The surface that this nanobody comes to cover on the ribosomal silencing factor RsfS, from Alphaproteobacteria, is built from helices near the target's C-terminus, part of a β-sheet and the neighboring loops. It offers aromatic, aliphatic and charged side chains.

The target sequence is: MKKPKTLSSKQLLEFTLKSLENDKGIDIVSIDLVGRSSIADYMIVASGNTVRQVTAMANNLIKKYKEAGIKTPSPEGMSNGDWVLIDANDILVHIFRPEVRDFYSLEKMWEKSVEEITSDIIKN

The nanobody starts as: QVQLVETGGGLVQPGGSLRLSCTASGFTIDFFIMTWYRQAPGKQRELVAVIVTLDGSTNYTDSVRGRFTISRDNTKNMVYLQMNSLKPEDTAVYYCNVARGGSWGQGTQVTVSS

Predicted complex (target, then binder):
């Protein structure tokens, strides 16, 4: 085992949620992917009101992961700050500006059938 | 920044086939609802097809059901639209997008003409 810490995926989730909460993340949601996808155990979605808040939340989380010995690849989307993706292996973290979050409707994919999603899209 | 680039359009005879490609950058399609829309001259942009990229489930507007197939390749970060049995009514600029719309690319022109 080459994990820098012996954190379970649930412990990593709690660590991550605490970091986002400490940085005043808005509408923080975690989605349990176990039994639904092999890509991660959890997905977290959160918002920051500005590009600066989004990038600060992302940078602080990455710094805390590094300090805890948790290895992550470079985040996607940091230069723009509308949407940042941090892949912490067992956990995928999405940080959005609120209007960008609404347009991507990420959370709906887990709660609705494709027929319901299609109907929602057609209604505008 | 999120970018979606459509390719593969062209001129084709009725009954023909085309395969459109959508290259995504700035995000990973694996976690999103990907769509194809089209806009014919003088008409509103309309939904054509939907794919939930995570599980591969799909849906289509009635006018293309059975003729068009949306698919994806998550490793290439690409979405496709296979269009068979093309009709003059399918003539439009075709756009891919994330979920309900957002930043629109230039699209790719499909022209079905004798």
């Amino acid at each position: 085992m080459k994990k820098p810490k012996t954190l379970s995926s649930k412990q990593l989730l709690e660590f991550t949620l605490k970091s986002l909460e400490n940085d005043k993340g808005i509408d923080i949601v975690s989605i349990d992917l176990v039994g639904r996808s092999s890509i991660a155990d959890y997905m977290i979605v959160a918002s920051g009101n500005t590009v600066r808040q989004v990038t600060a939340m992302a940078n602080n989380l990455i710094k805390k992961y590094k300090e805890a010995g948790i290895k992550t690849p470079s985040p996607e989307g940091m230069s723009n700050g509308d949407w940042v993706l941090i892949d912490a292996n067992d956990i995928l973290v999405h940080i959005f500006r609120p209007e960008v979050r609404d347009f991507y409707s990420l959370e709906k994919m887990w709660e609705k059938s494709v027929e319901e999603i299609t109907s929602d899209i057609i209604k505008n | 920044q999120v970018q979606l680039v459509e390719t593969g359009g062209g001129l084709v005879q009725p009954g023909g086939s085309l395969r459109l490609s959508c290259t995504a950058s700035g995000f990973t399609i694996d976690f999103f609802i990907m769509t194809w829309y089209r806009q014919a001259p003088g008409k509103q942009r309309e939904l054509v097809a939907v794919i939930v990229t995570l599980d591969g489930s799909t849906n289509y507007t009635d006018s293309v059901r059975g003729r068009f197939t949306i698919s994806r390749d998550n490793t290439k970060n690409m979405v496709y639209l296979q269009m068979n049995s093309l009709k003059p009514e399918d003539t439009a600029v075709y756009y891919c997008n994330v979920a309900r719309g957002g930043s629109w690319g230039q699209g790719t022109q499909v022209t079905v003409s004798s």

All structures here are computer models, and the binding effects are predicted from them rather than measured. Residues are numbered sequentially along each chain, not by an antibody scheme. Each trial makes a mutation in the parent sequence, the best design so far, and is compared with it.

## Trial 1: F32L

Is predicted binding preserved, improved, or reduced following F32L? Preserved. The mutation replaces an aromatic ring in CDR1 with a smaller, branched hydrophobic side chain. Neither version settles into a reliable position on the target, so there are no contacts to interpret. The parent sequence keeps F32.

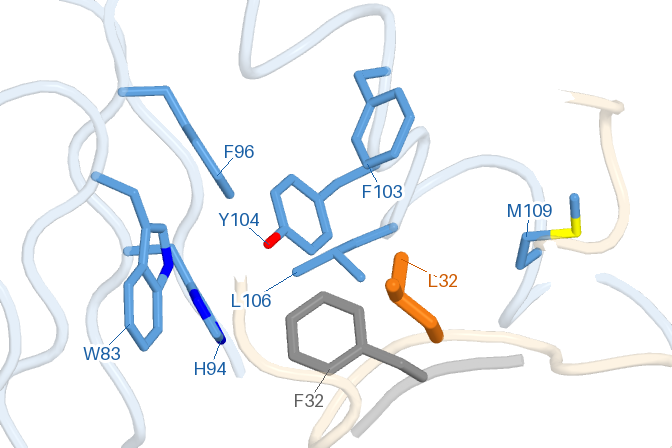
F32L is shown with the old side chain in gray, the new one in orange, and target residues including W83, Y104 and L106 in blue. These views use one predicted model apiece and draw its polar contacts as dashes; the text goes by what most predictions agree on, which may be fewer bonds.

## Trial 2: R100F

R100F: keep or toss, binding-wise? Either, since predicted binding is about the same. In place of the charged arginine in CDR3, the phenylalanine is modelled against target K108, I117, D120 and I121. These contacts bring no clear advantage over a parent sequence with no settled position, and R100 stays.

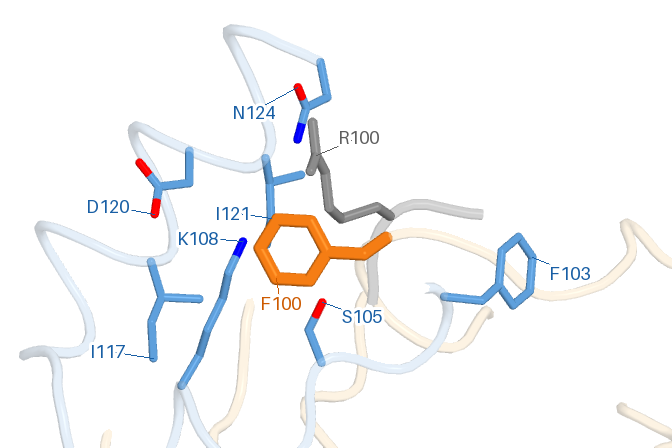
R100F is shown with target K108, I117, D120 and I121.

## Trial 3: T58M

Is T58M likely to harm binding? No, it is likely neutral. A small polar residue in CDR2 becomes longer and more hydrophobic, but the nanobody cannot be placed confidently with either side chain. The mutation is not carried forward.

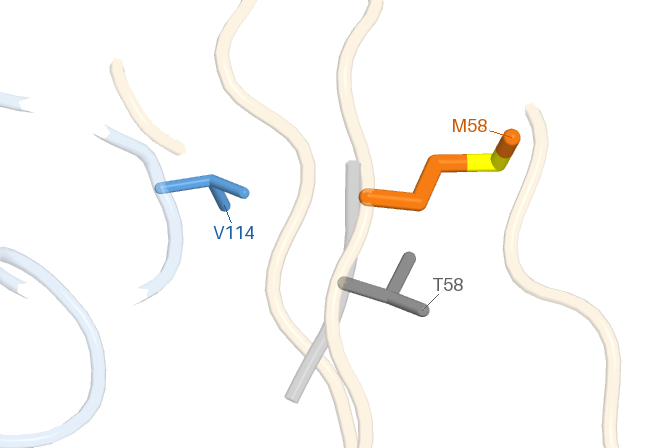
T58M is shown with target V114.

## Trial 4: F27P

What is the expected affinity change for F27P? A large increase. The nanobody now takes up a defined position, with this CDR1 proline resting against target W83. Proline restricts the backbone, and its ring sits well on aromatic faces, so it may both shape the loop and supply a contact. The F27P variant becomes the parent sequence.

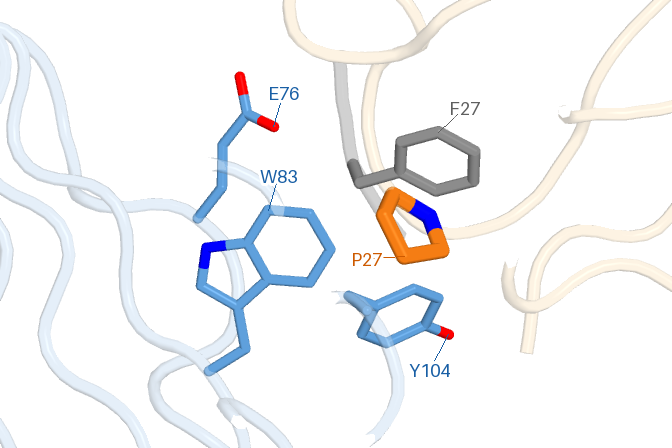
F27P is shown with target E76, W83 and Y104.

## Trial 5: I33F

If we swap in I33F, does the binder hold onto the target any differently? Yes, its predicted hold is far weaker. In the parent sequence, I33 of CDR1 lies against target M109 and I117, whereas the variant has no dependable placement. Both side chains are hydrophobic, which suggests that the trouble is the ring's size or shape. I33 stays.

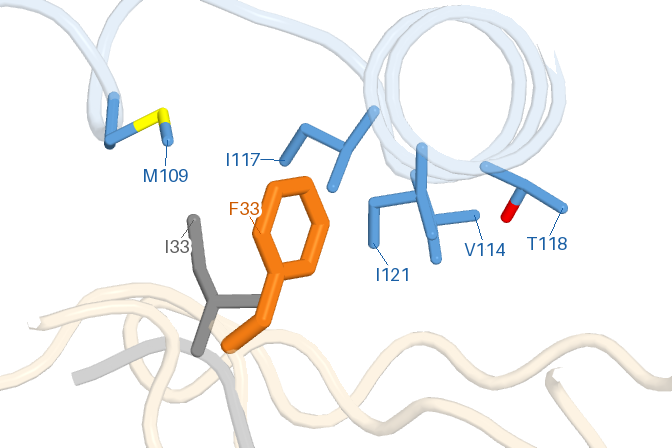
The I33F variant is laid onto the earlier design's pose, with target M109, V114 and I117.

## Trial 6: R100L

Does R100L preserve, improve, or reduce predicted binding? It reduces it. The CDR3 arginine lies along target F103, Y104 and S105, hydrogen bonding to S105 and to the backbone of target D102 and F103. Leucine touches target M109 instead. Its side chain cannot donate hydrogen bonds, which probably explains the loss, and the parent sequence keeps R100.

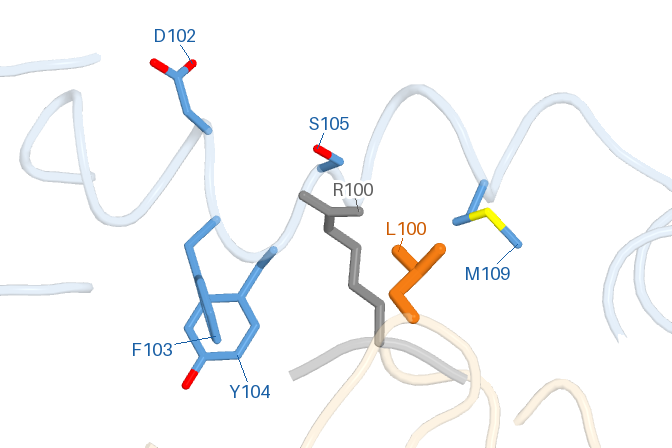
R100L is shown with target D102, F103, Y104, S105 and M109.

## Trial 7: D30R

Should we keep or toss D30R? Keep it, because predicted binding improves. The aspartate in CDR1 has no lasting contact with the target, while the arginine forms a salt bridge with target E76. A longer, positive side chain seems to suit this acidic neighbor better than a short, negative one. R30 joins P27 in the parent sequence.

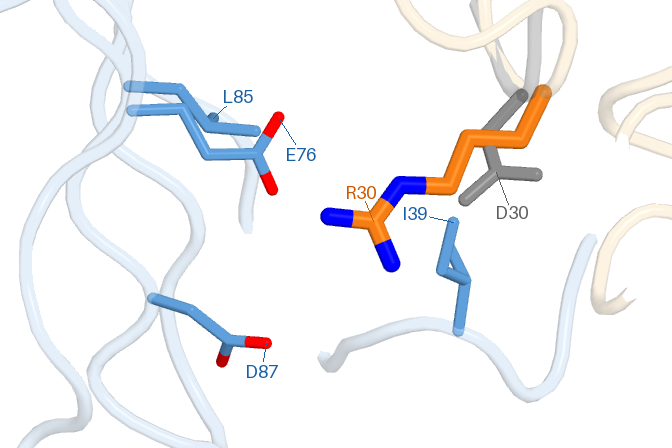
D30R is shown with target I39, E76, L85 and D87.

## Trial 8: D55L

Is D55L likely to be harmful to binding? Yes, it is predicted to be very harmful. D55 in CDR2 sits against target R36 and forms a salt bridge with it. Leucine is similar in size but uncharged, and with it the nanobody no longer finds a convincing position. The charge pair therefore appears to help anchor the binder, and D55 is retained.

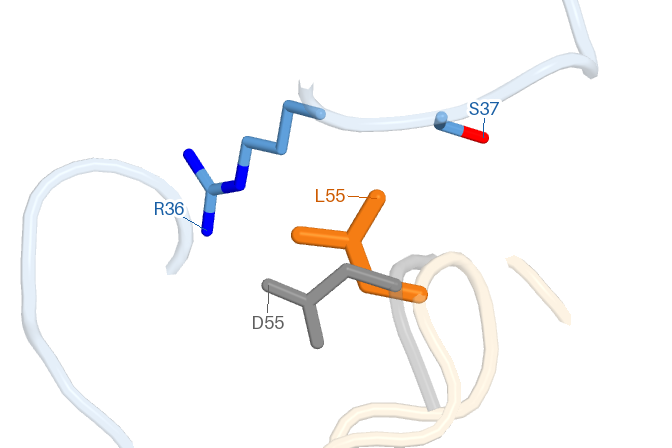
The D55L variant is laid onto the earlier design's pose, with target R36 and S37.

## Trial 9: F32G

What change in affinity should we expect from F32G? A decrease. The CDR1 phenylalanine nestles among target W83, Y104 and L106, while glycine only grazes L106. Binder P27 gains contact with target L85, but binder Q1 loses its backbone hydrogen bond to target Y104, binder F31 its packing on target W110, and binder D55 its salt bridge with target R36. Removing the ring and freeing the backbone may unsettle the wider interface. F32 stays.

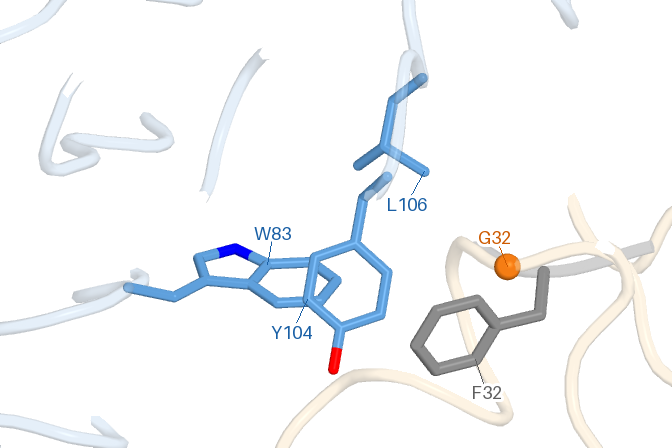
F32G is shown with target W83, Y104 and L106.

## Trial 10: F31Q

With F31Q swapped in, does the binder hold on any differently? Yes, it is predicted to hold less well. F31 in CDR1 fills a largely hydrophobic patch formed by target M43, L85, L92, H94 and W110. Glutamine keeps the backbone hydrogen bond to W110 and adds a hydrogen bond to H94, but no longer reaches M43 or L92. Binder R30 also gains a salt bridge with target D87. The new polar contacts apparently do not repay the lost packing, so F31 remains.

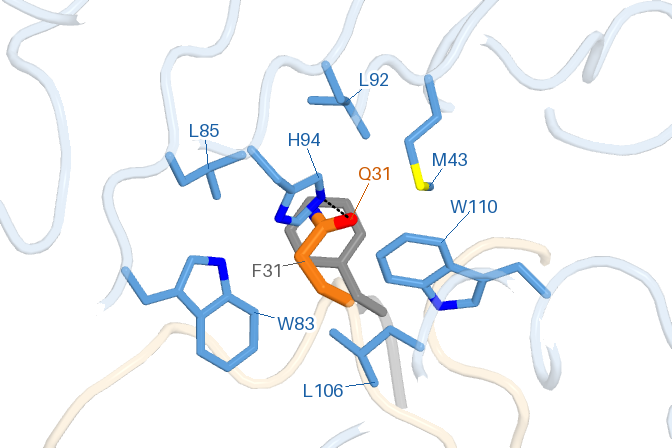
F31Q is shown with target M43, L85, L92, H94 and W110.

## Trial 11: A99I

Following A99I, is computed binding preserved, improved, or reduced? Improved. The CDR3 alanine scarcely reaches target M109 and I121, whereas isoleucine fits against both. Filling this hydrophobic space seems to outweigh the loss of contact between binder L47 and target I122. The parent sequence now carries P27, R30 and I99.

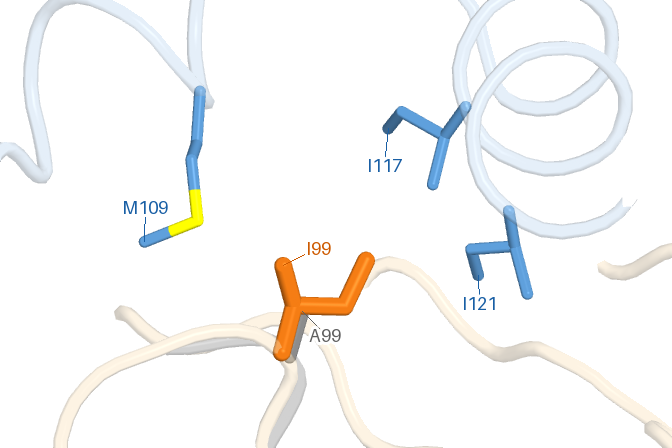
A99I is shown with target M109, I117 and I121.

## Trial 12: I33F

I33F on this newer parent sequence: keep or toss? Toss, as predicted binding worsens. This time the variant has a defined position, with the CDR1 ring touching target W110 as well as M109 and I117. Binder Q1, L47 and V52 gain contacts with target F103, T118 and W110, respectively. However, binder F31 loses its packing on target M43 and W110, and binder L54 loses its backbone hydrogen bond to target S37. The larger ring may fit only by displacing its neighbors, and I33 stays.

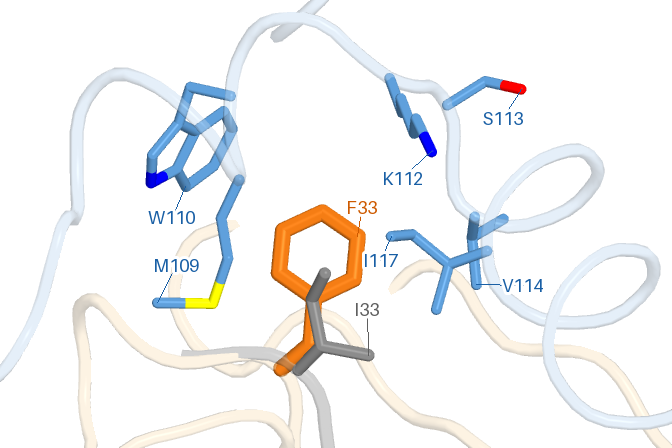
I33F is shown with target M109, W110, V114 and I117.

## Trial 13: P27F

Is P27F, which restores the starting residue, likely to harm binding? Yes, and the predicted harm is large. The CDR1 proline rests on target W83 and Y104, but phenylalanine merely brushes Y104. Backbone hydrogen bonds from binder Q1 to target Y104 and from binder F31 to target W110 disappear, along with the packing of F31 on W110. Binder V50 and V52 do gain contacts with target T118 and W110, respectively. The losses support the idea that proline organizes CDR1, and P27 is kept.

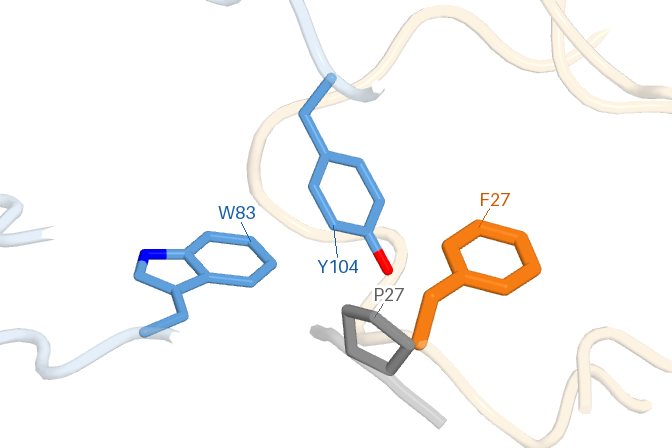
P27F is shown with target W83 and Y104.

## Trial 14: F32L

What affinity change is expected for F32L in the present parent sequence? A decrease. Leucine in CDR1 still meets target W83 and Y104 but misses L106. The backbone hydrogen bond to target Y104 passes from binder Q1 to V2, while binder Q1 and F31 pick up target F103 and W83, respectively. Backbone hydrogen bonds from binder F31 to target W110 and from binder L54 to target S37 are lost.

F32 stays. The same mutation is neutral in the first trial, probably because that design has no settled interface to disturb.

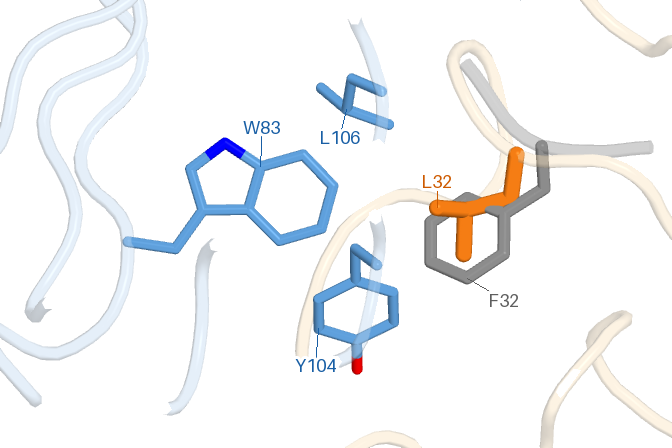
F32L is shown with target W83, Y104 and L106.

## Trial 15: R100Y

Does swapping in R100Y change the binder's grip? Yes, the modelled grip weakens. Tyrosine in CDR3 lies against target S105 and M109, but makes none of arginine's hydrogen bonds to target D102, F103 and S105. As with leucine, packing seems a poor substitute for these bonds once the binder occupies this site. R100 remains.

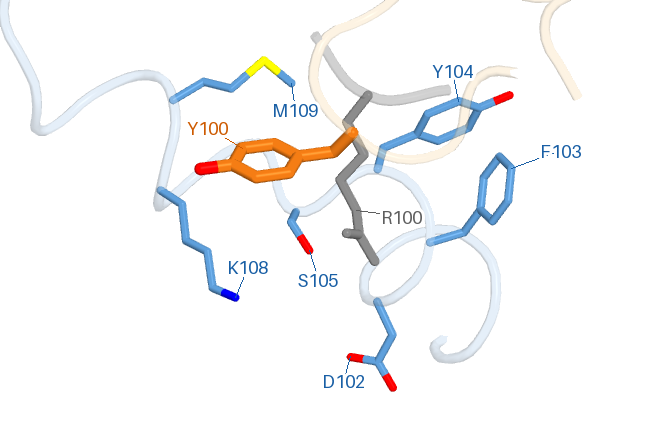
R100Y is shown with target D102, F103, S105 and M109.

## Trial 16: V52A

Is predicted binding preserved, improved, or reduced by V52A? Reduced. The CDR2 valine leans on target V114, while alanine touches target W110 instead. Binder F31, F32 and L47 gain contacts with target L106, M109 and T118, respectively, so the contacts alone do not clearly explain the result. Valine's fit against V114 may matter more than these additions, and V52 is kept.

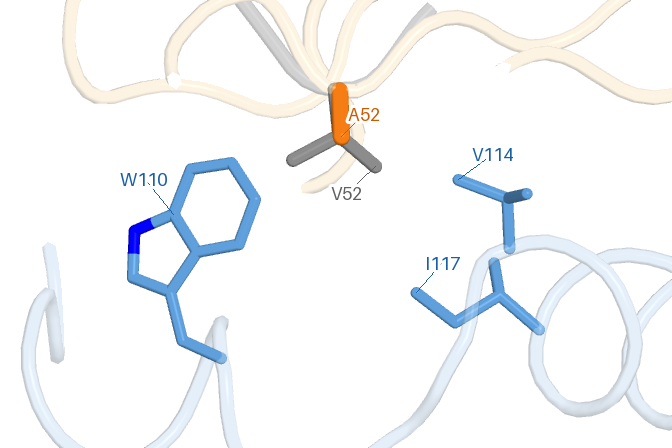
V52A is shown with target W110, V114 and I117.

## The resulting design

The best design overall carries F27P, D30R and A99I. It is predicted to bind far better than the starting nanobody, although its interface is modelled with only moderate confidence.

Its sequence is: QVQLVETGGGLVQPGGSLRLSCTASGPTIRFFIMTWYRQAPGKQRELVAVIVTLDGSTNYTDSVRGRFTISRDNTKNMVYLQMNSLKPEDTAVYYCNVIRGGSWGQGTQVTVSS

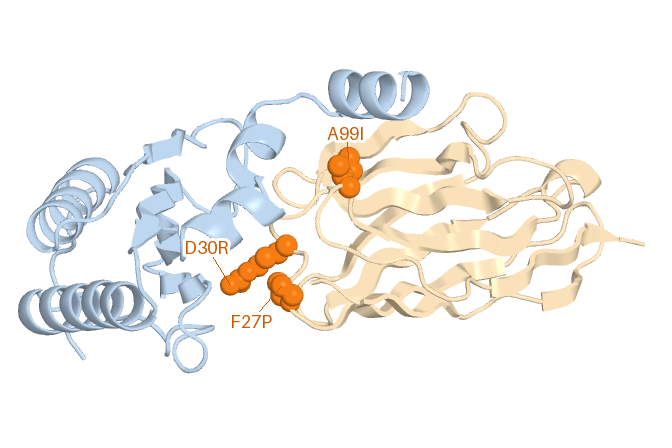
The whole final complex is shown with the target in pale blue, the binder in pale orange, and the side chains that differ from the start as orange spheres.

## What this target wants from a binder

The predictions favor a closely fitted, hydrophobic CDR1. That means proline at binder position 27 against target W83 and Y104, phenylalanine at 31 in the patch around target M43, L92 and W110, and phenylalanine at 32 reaching target L106. Against the target's helices they favor branched aliphatic side chains: isoleucine at binder positions 33 and 99, beside target M109, and valine at 52, against target V114.

Around this core, the models prefer charged residues with specific partners. Binder R30 pairs with target E76, binder D55 pairs with target R36, and binder R100 hydrogen bonds along the target stretch from D102 to S105.

The predictions argue against phenylalanine at binder positions 27 and 33, smaller side chains at 32 and 52, a polar glutamine at 31, and trading the charged groups at 55 and 100 for hydrophobic or aromatic ones. Several disfavored variants gain new contacts, so weigh each gain against the packing and hydrogen bonds lost across the whole interface.